# Substitutions in a nanobody directed at a bacterial DNA primase

## The starting design

The starting design was a 113-residue nanobody modelled against DNA primase from the Rhizobium/Agrobacterium group, possibly a single domain of that protein.

Target sequence: MITAINGIPDQFLRPEQDWLNELDMTAFEGRQFNAVYEALSLAITGLSGVMNQPRSKTDRGLKPAGEYLSTMLEFMHSERTRLIETLNHRKPKDDDEAHNRMCLLVQYEAECEDMKVEELAAFVLSLQGNGEAID

Starting nanobody: QVQLQESGGGLVQPGGSLRLSCAASGTRYKYYFMGWYRQAPGKERELVASISSLDRTKYAESVEGRFTISRDNVKNTLYLQMNSLKPEDTAMYYCRDRQRGSWGQGTQVTVSS

Numbering runs sequentially along each chain rather than following an antibody scheme, and all substitutions are in the binder. Every structure and every effect on binding described here was calculated, not measured.

The nanobody lay across a largely helical, acidic surface. In CDR1, F33 rested against target Y108, E109 and C112. In CDR2, S53 touched target Y108, while R56 reached target F123 and S126. In CDR3, R96 and R98 formed salt bridges with target D114 and E119, respectively.

## Trial 1: R56Q+K58Q+G101A

R56Q+K58Q+G101A was predicted to weaken binding relative to the start and was discarded. Binder R56 had hydrogen-bonded to target S126, and K58 had lain against target E119. Removing positive charge near an acidic surface may have been costly, but the variant had no reliable pose in which to check this.

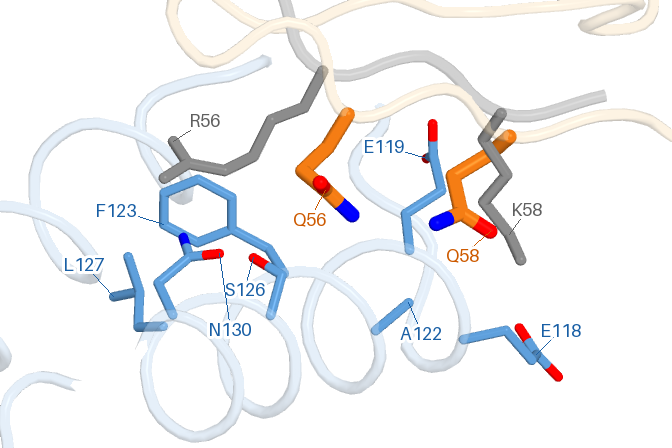
R56Q and K58Q near target E119, F123 and S126, with old side chains gray, new ones orange and target residues blue. These views use one predicted model apiece and draw its polar contacts as dashes; some don't hold up in repeat predictions, and the text doesn't count them.

## Trial 2: T27Q+F33I+S53F

The calculation disfavored T27Q+F33I+S53F, leaving the start as the running best. Binder T27 had made no lasting contact, whereas F33 and S53 had both touched target Y108. The variant could not be placed with confidence, so the responsible change was unclear.

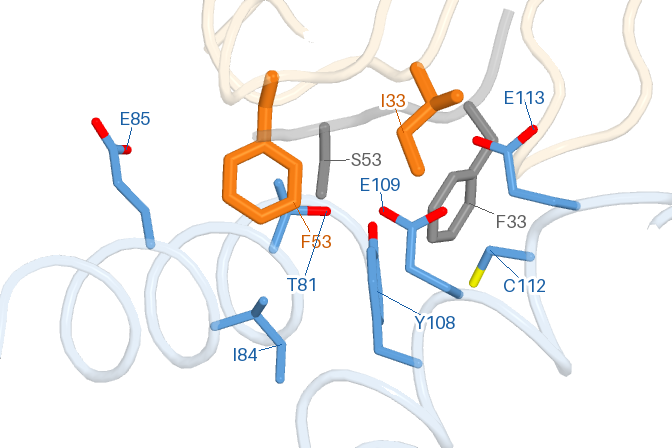
S53F and F33I beside target I84, Y108, E109 and C112.

## Trial 3: Y31S+S53F+K58Q

Y31S+S53F+K58Q was predicted to strengthen binding and became the running best. Where serine had reached only target Y108, F53 also packed against target I84, N88 and L105, plausibly burying a mostly nonpolar patch. Binder Q58 added a hydrogen bond to the backbone of target E119, while position 31 remained without steady contact. The pose also shifted, and no single substitution could be credited.

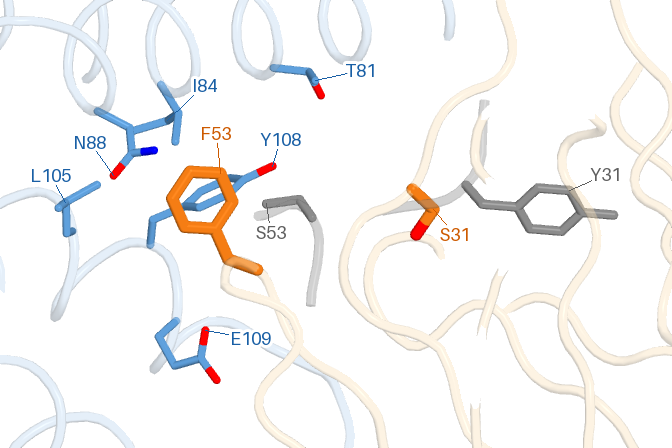
S53F and Y31S, shown with target I84, N88, L105 and Y108.

## Trial 4: S50I+S52N+R96K

S50I+S52N+R96K was disfavored and set aside. Binder I50 still touched target E119 but could not reproduce serine's hydrogen bond, perhaps leaving that carboxylate poorly satisfied. N52 kept a hydrogen bond to target E109, and K96 formed salt bridges with target E113 and D114. Elsewhere, binder K30 lost its salt bridge to target E85.

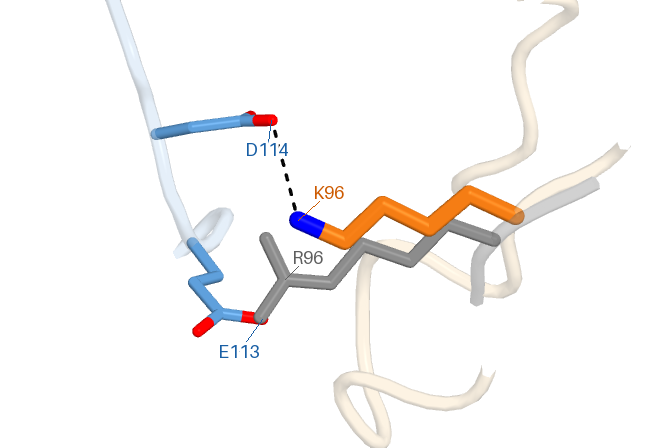
R96K next to target E113 and D114.

## Trial 5: F33I

On its own, F33I was favored by the calculation and was carried forward. The CDR1 isoleucine retained packing on target Y108 and E109 while giving up C112. Binder F53 gained a backbone hydrogen bond to target E109, and R98 exchanged its hydrogen bonds to target E113 for a salt bridge with D114. The smaller side chain may have let neighboring loops settle differently.

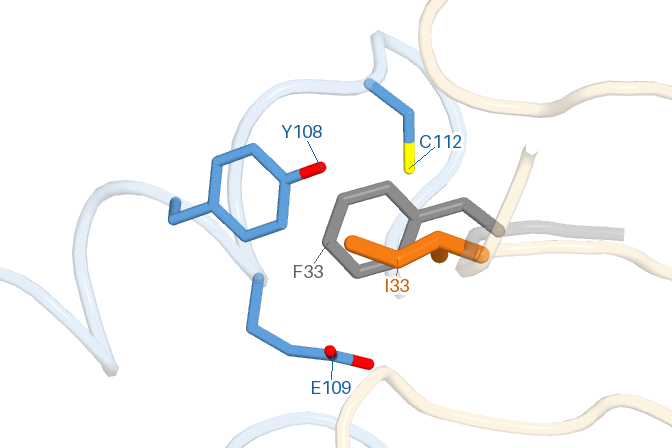
F33I against target Y108, E109 and C112.

## Trial 6: I33F+Q58K+G101Q

I33F+Q58K+G101Q left predicted binding essentially unchanged, and the running best was retained. In a shifted pose, binder F33 extended its packing to target C112 and E113, and K58 left target E119 for a salt bridge with E113. Q101 made no steady contact. Binder Y37 and S50 lost their hydrogen bonds to target D114 and E119, so gains and losses apparently cancelled.

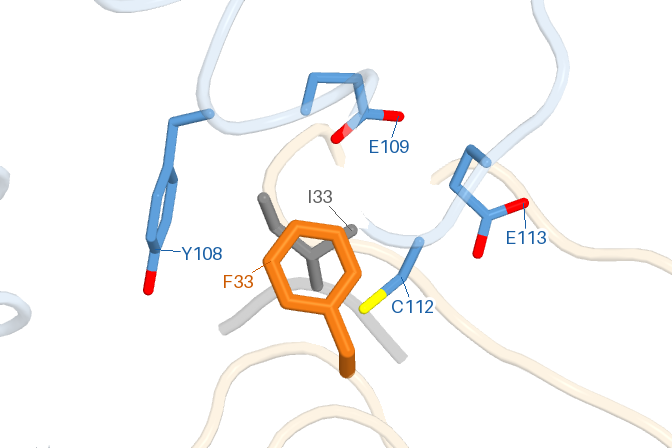
I33F among target Y108, E109, C112 and E113.

## Trial 7: Y29P+F53Y+Q58E

Predicted binding weakened sharply with Y29P+F53Y+Q58E, which was dropped. Binder Y29 had only grazed target E74, but the other changes added a hydroxyl to the well-packed F53 ring and a negative charge where Q58 had met target E119. Either could have been harmful, as could proline's constraint on CDR1, but no dependable pose emerged.

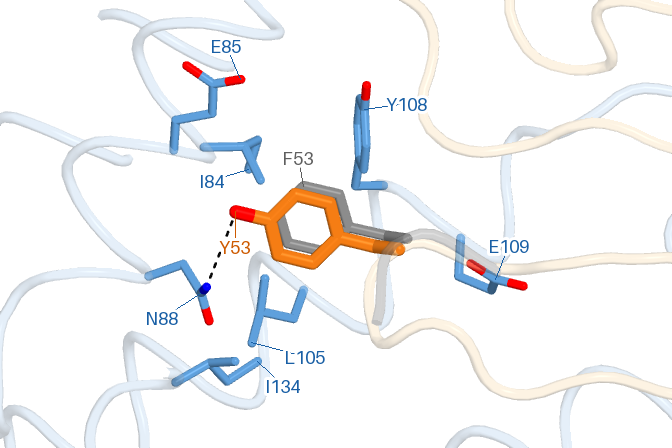
F53Y with target I84, N88, L105 and Y108.

## Trial 8: S52H

The single substitution S52H was strongly disfavored and was not kept. Serine had touched target F123, whereas histidine hydrogen-bonded to target E109 and E119. Despite these bonds, binder F53 lost its packing on target Y108, L54 lost target F123, and R98 lost its salt bridge to target D114. The larger side chain probably disturbed the fit of its neighbors.

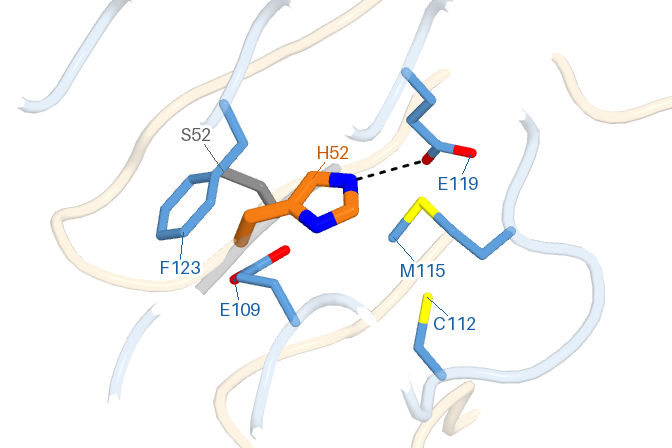
S52H near target E109, E119 and F123.

## Trial 9: R98P

R98P was predicted to weaken binding greatly, so the running best stood. The CDR3 arginine had packed on target C112, hydrogen-bonded to the backbone of D114 and formed salt bridges with D114 and E119. Proline offers neither charge nor hydrogen-bond donors and may also have distorted the loop. The variant had no credible pose.

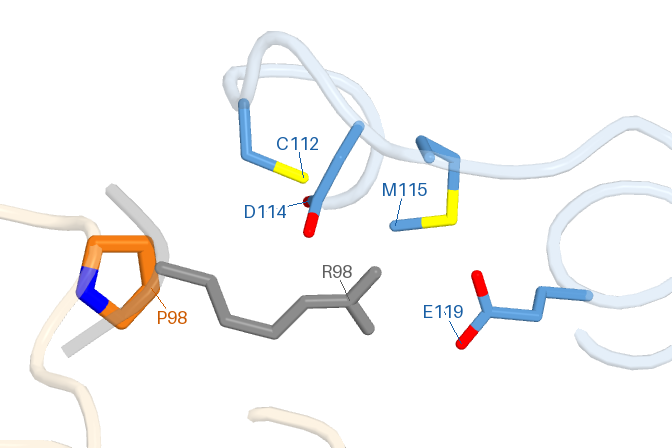
R98P, laid onto the earlier design's pose, beside target C112, D114 and E119.

## Trial 10: S52L+L54E+R98L

The calculation heavily disfavored S52L+L54E+R98L, and it too was discarded. Binder S52 and L54 had both packed on target F123; the substitutions enlarged one, charged the other and removed the charge that R98 presented to target D114 and E119. With the binding position uncertain, these possible costs could not be separated.

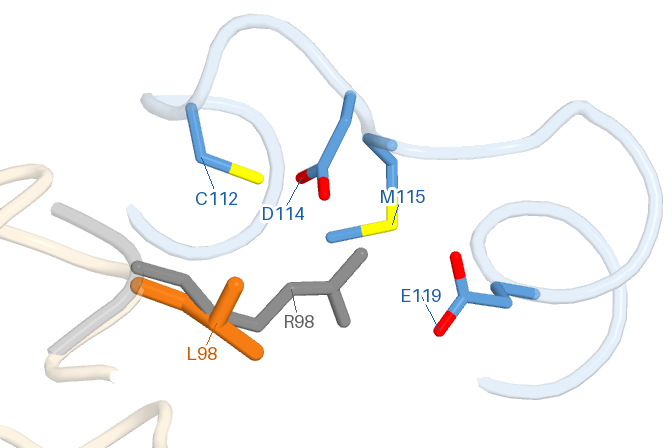
R98L, superposed on the earlier design's pose, near target C112, D114 and E119.

## Trial 11: T27Q+R56Q+G101A

T27Q+R56Q+G101A was predicted to strengthen binding and replaced the running best. Binder position 56 moved its contact from target A122 to S126, positions 27 and 101 made no steady contact before or after, and Q58 lost its hydrogen bond to the backbone of target E119. These contacts did not explain the gain. Each substitution had appeared in an earlier, disfavored combination, suggesting that context mattered.

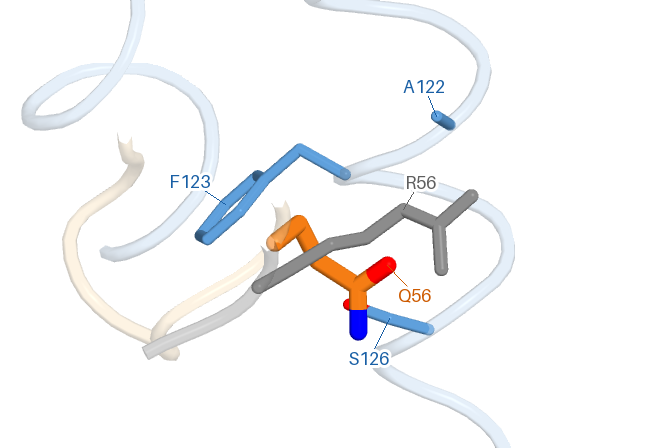
R56Q alongside target A122, F123 and S126.

## Trial 12: Y29K+K30R+F53Y

Y29K+K30R+F53Y brought a large predicted weakening and was rejected. Binder K29 found no steady partner, and R30 preserved the salt bridge to target E85 but not lysine's packing there. Y53 held on to target I84, N88 and Y108 while losing L105 and F123. Its hydroxyl may have suited this nonpolar site poorly, although it was never tested alone.

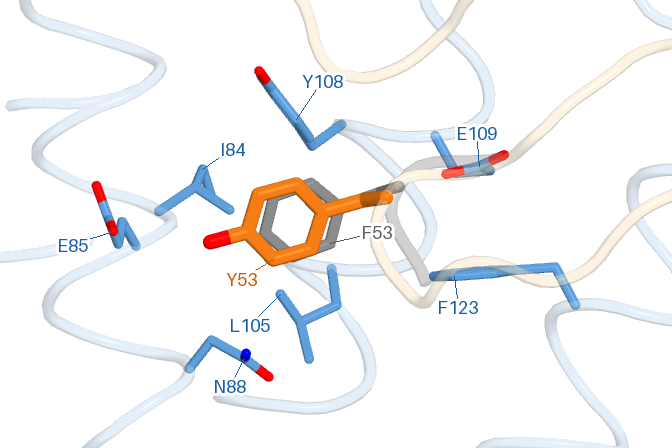
F53Y amid target I84, L105, Y108 and F123.

## Trial 13: Y29Q+Q58L+R100F

Y29Q+Q58L+R100F was strongly disfavored, leaving the running best in place. Binder Q29 gained packing on target H77 and S78, and L58 touched target E118 as well as E119. However, F100 stayed against target H77 without arginine's salt bridge to E74, and binder K30 lost its bridge to target E85. The added packing apparently could not replace those charge pairs.

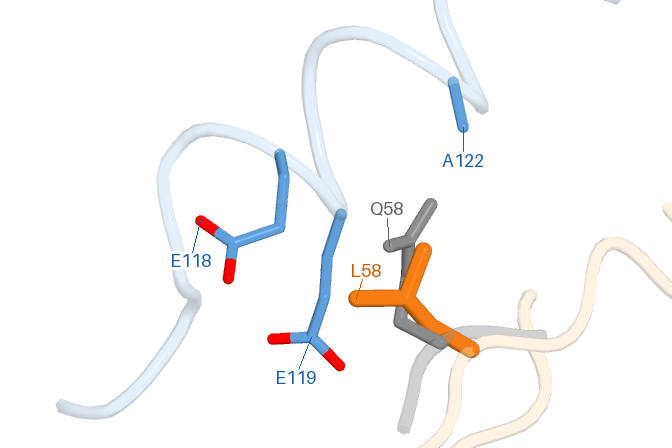
Q58L beside target E118, E119 and A122.

## Trial 14: F53Y+Q56R+R100F

F53Y+Q56R+R100F was predicted to weaken binding substantially and was not adopted. It altered the ring packed against target L105 and F123, restored arginine near target S126 and removed the charge paired with target E74. No trustworthy pose was obtained, so the cause remained unresolved.

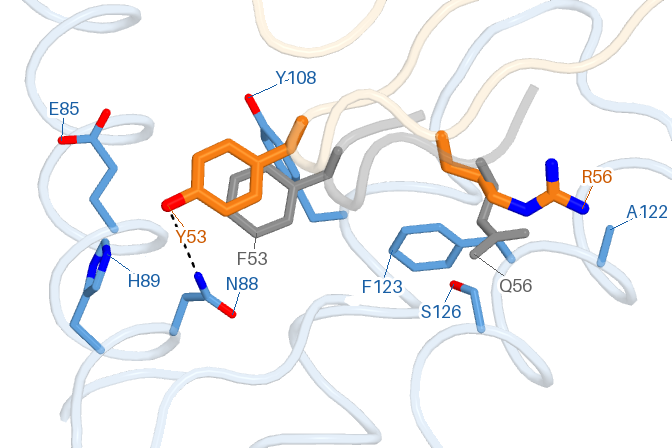
F53Y and Q56R with target N88, Y108, F123 and S126.

## Trial 15: I33L

I33L was disfavored, and isoleucine was retained. Leucine packed on the same target residues, Y108 and E109, but binder Q99 lost its hydrogen bond to the backbone of target Y108. Because the two side chains are isomers, shape was the likely difference.

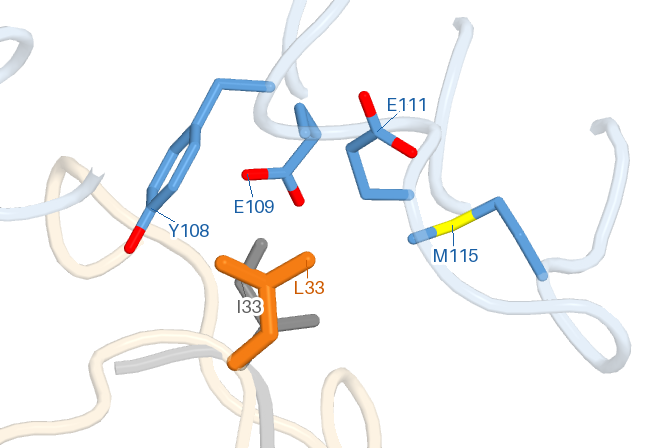
I33L against target Y108 and E109.

## The final design

The best design overall came from trial 11 and carried T27Q+Y31S+F33I+S53F+R56Q+K58Q+G101A. It was predicted to bind far more strongly than the start, with moderate confidence in the modelled interface.

Final nanobody: QVQLQESGGGLVQPGGSLRLSCAASGQRYKSYIMGWYRQAPGKERELVASISFLDQTQYAESVEGRFTISRDNVKNTLYLQMNSLKPEDTAMYYCRDRQRASWGQGTQVTVSS

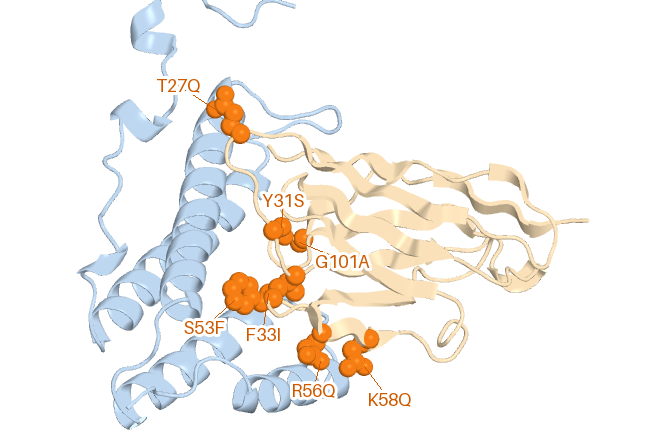
The whole final complex, with the target pale blue, the binder pale orange and side chains that differ from the start as orange spheres.

## What the target wants from a binder

The predictions favored a nonpolar center flanked by complementary charges. At the center, binder F53 covered target I84, L105, Y108 and F123, supported by L54 on target F123 and L127. Single substitutions favored isoleucine over phenylalanine or leucine at binder position 33, and small serine over histidine at position 52.

Around this center, the favored design paired binder R98 with target D114 and E119, R96 with target D114, K30 with target E85 and R100 with target E74; only R98 was tested alone. Binder Y37, S50 and Q99 supplied hydrogen bonds to target D114, E119 and Y108, respectively, while neutral glutamine sufficed at positions 56 and 58.

The calculations argued against bulk at binder position 52 and loss of R98. From combined substitutions only, they also cautioned against tyrosine at 53, acidic residues at 54 or 58, and nonpolar replacements for S50 or R100. New contacts were generally not favored when they came at the expense of established packing and salt bridges.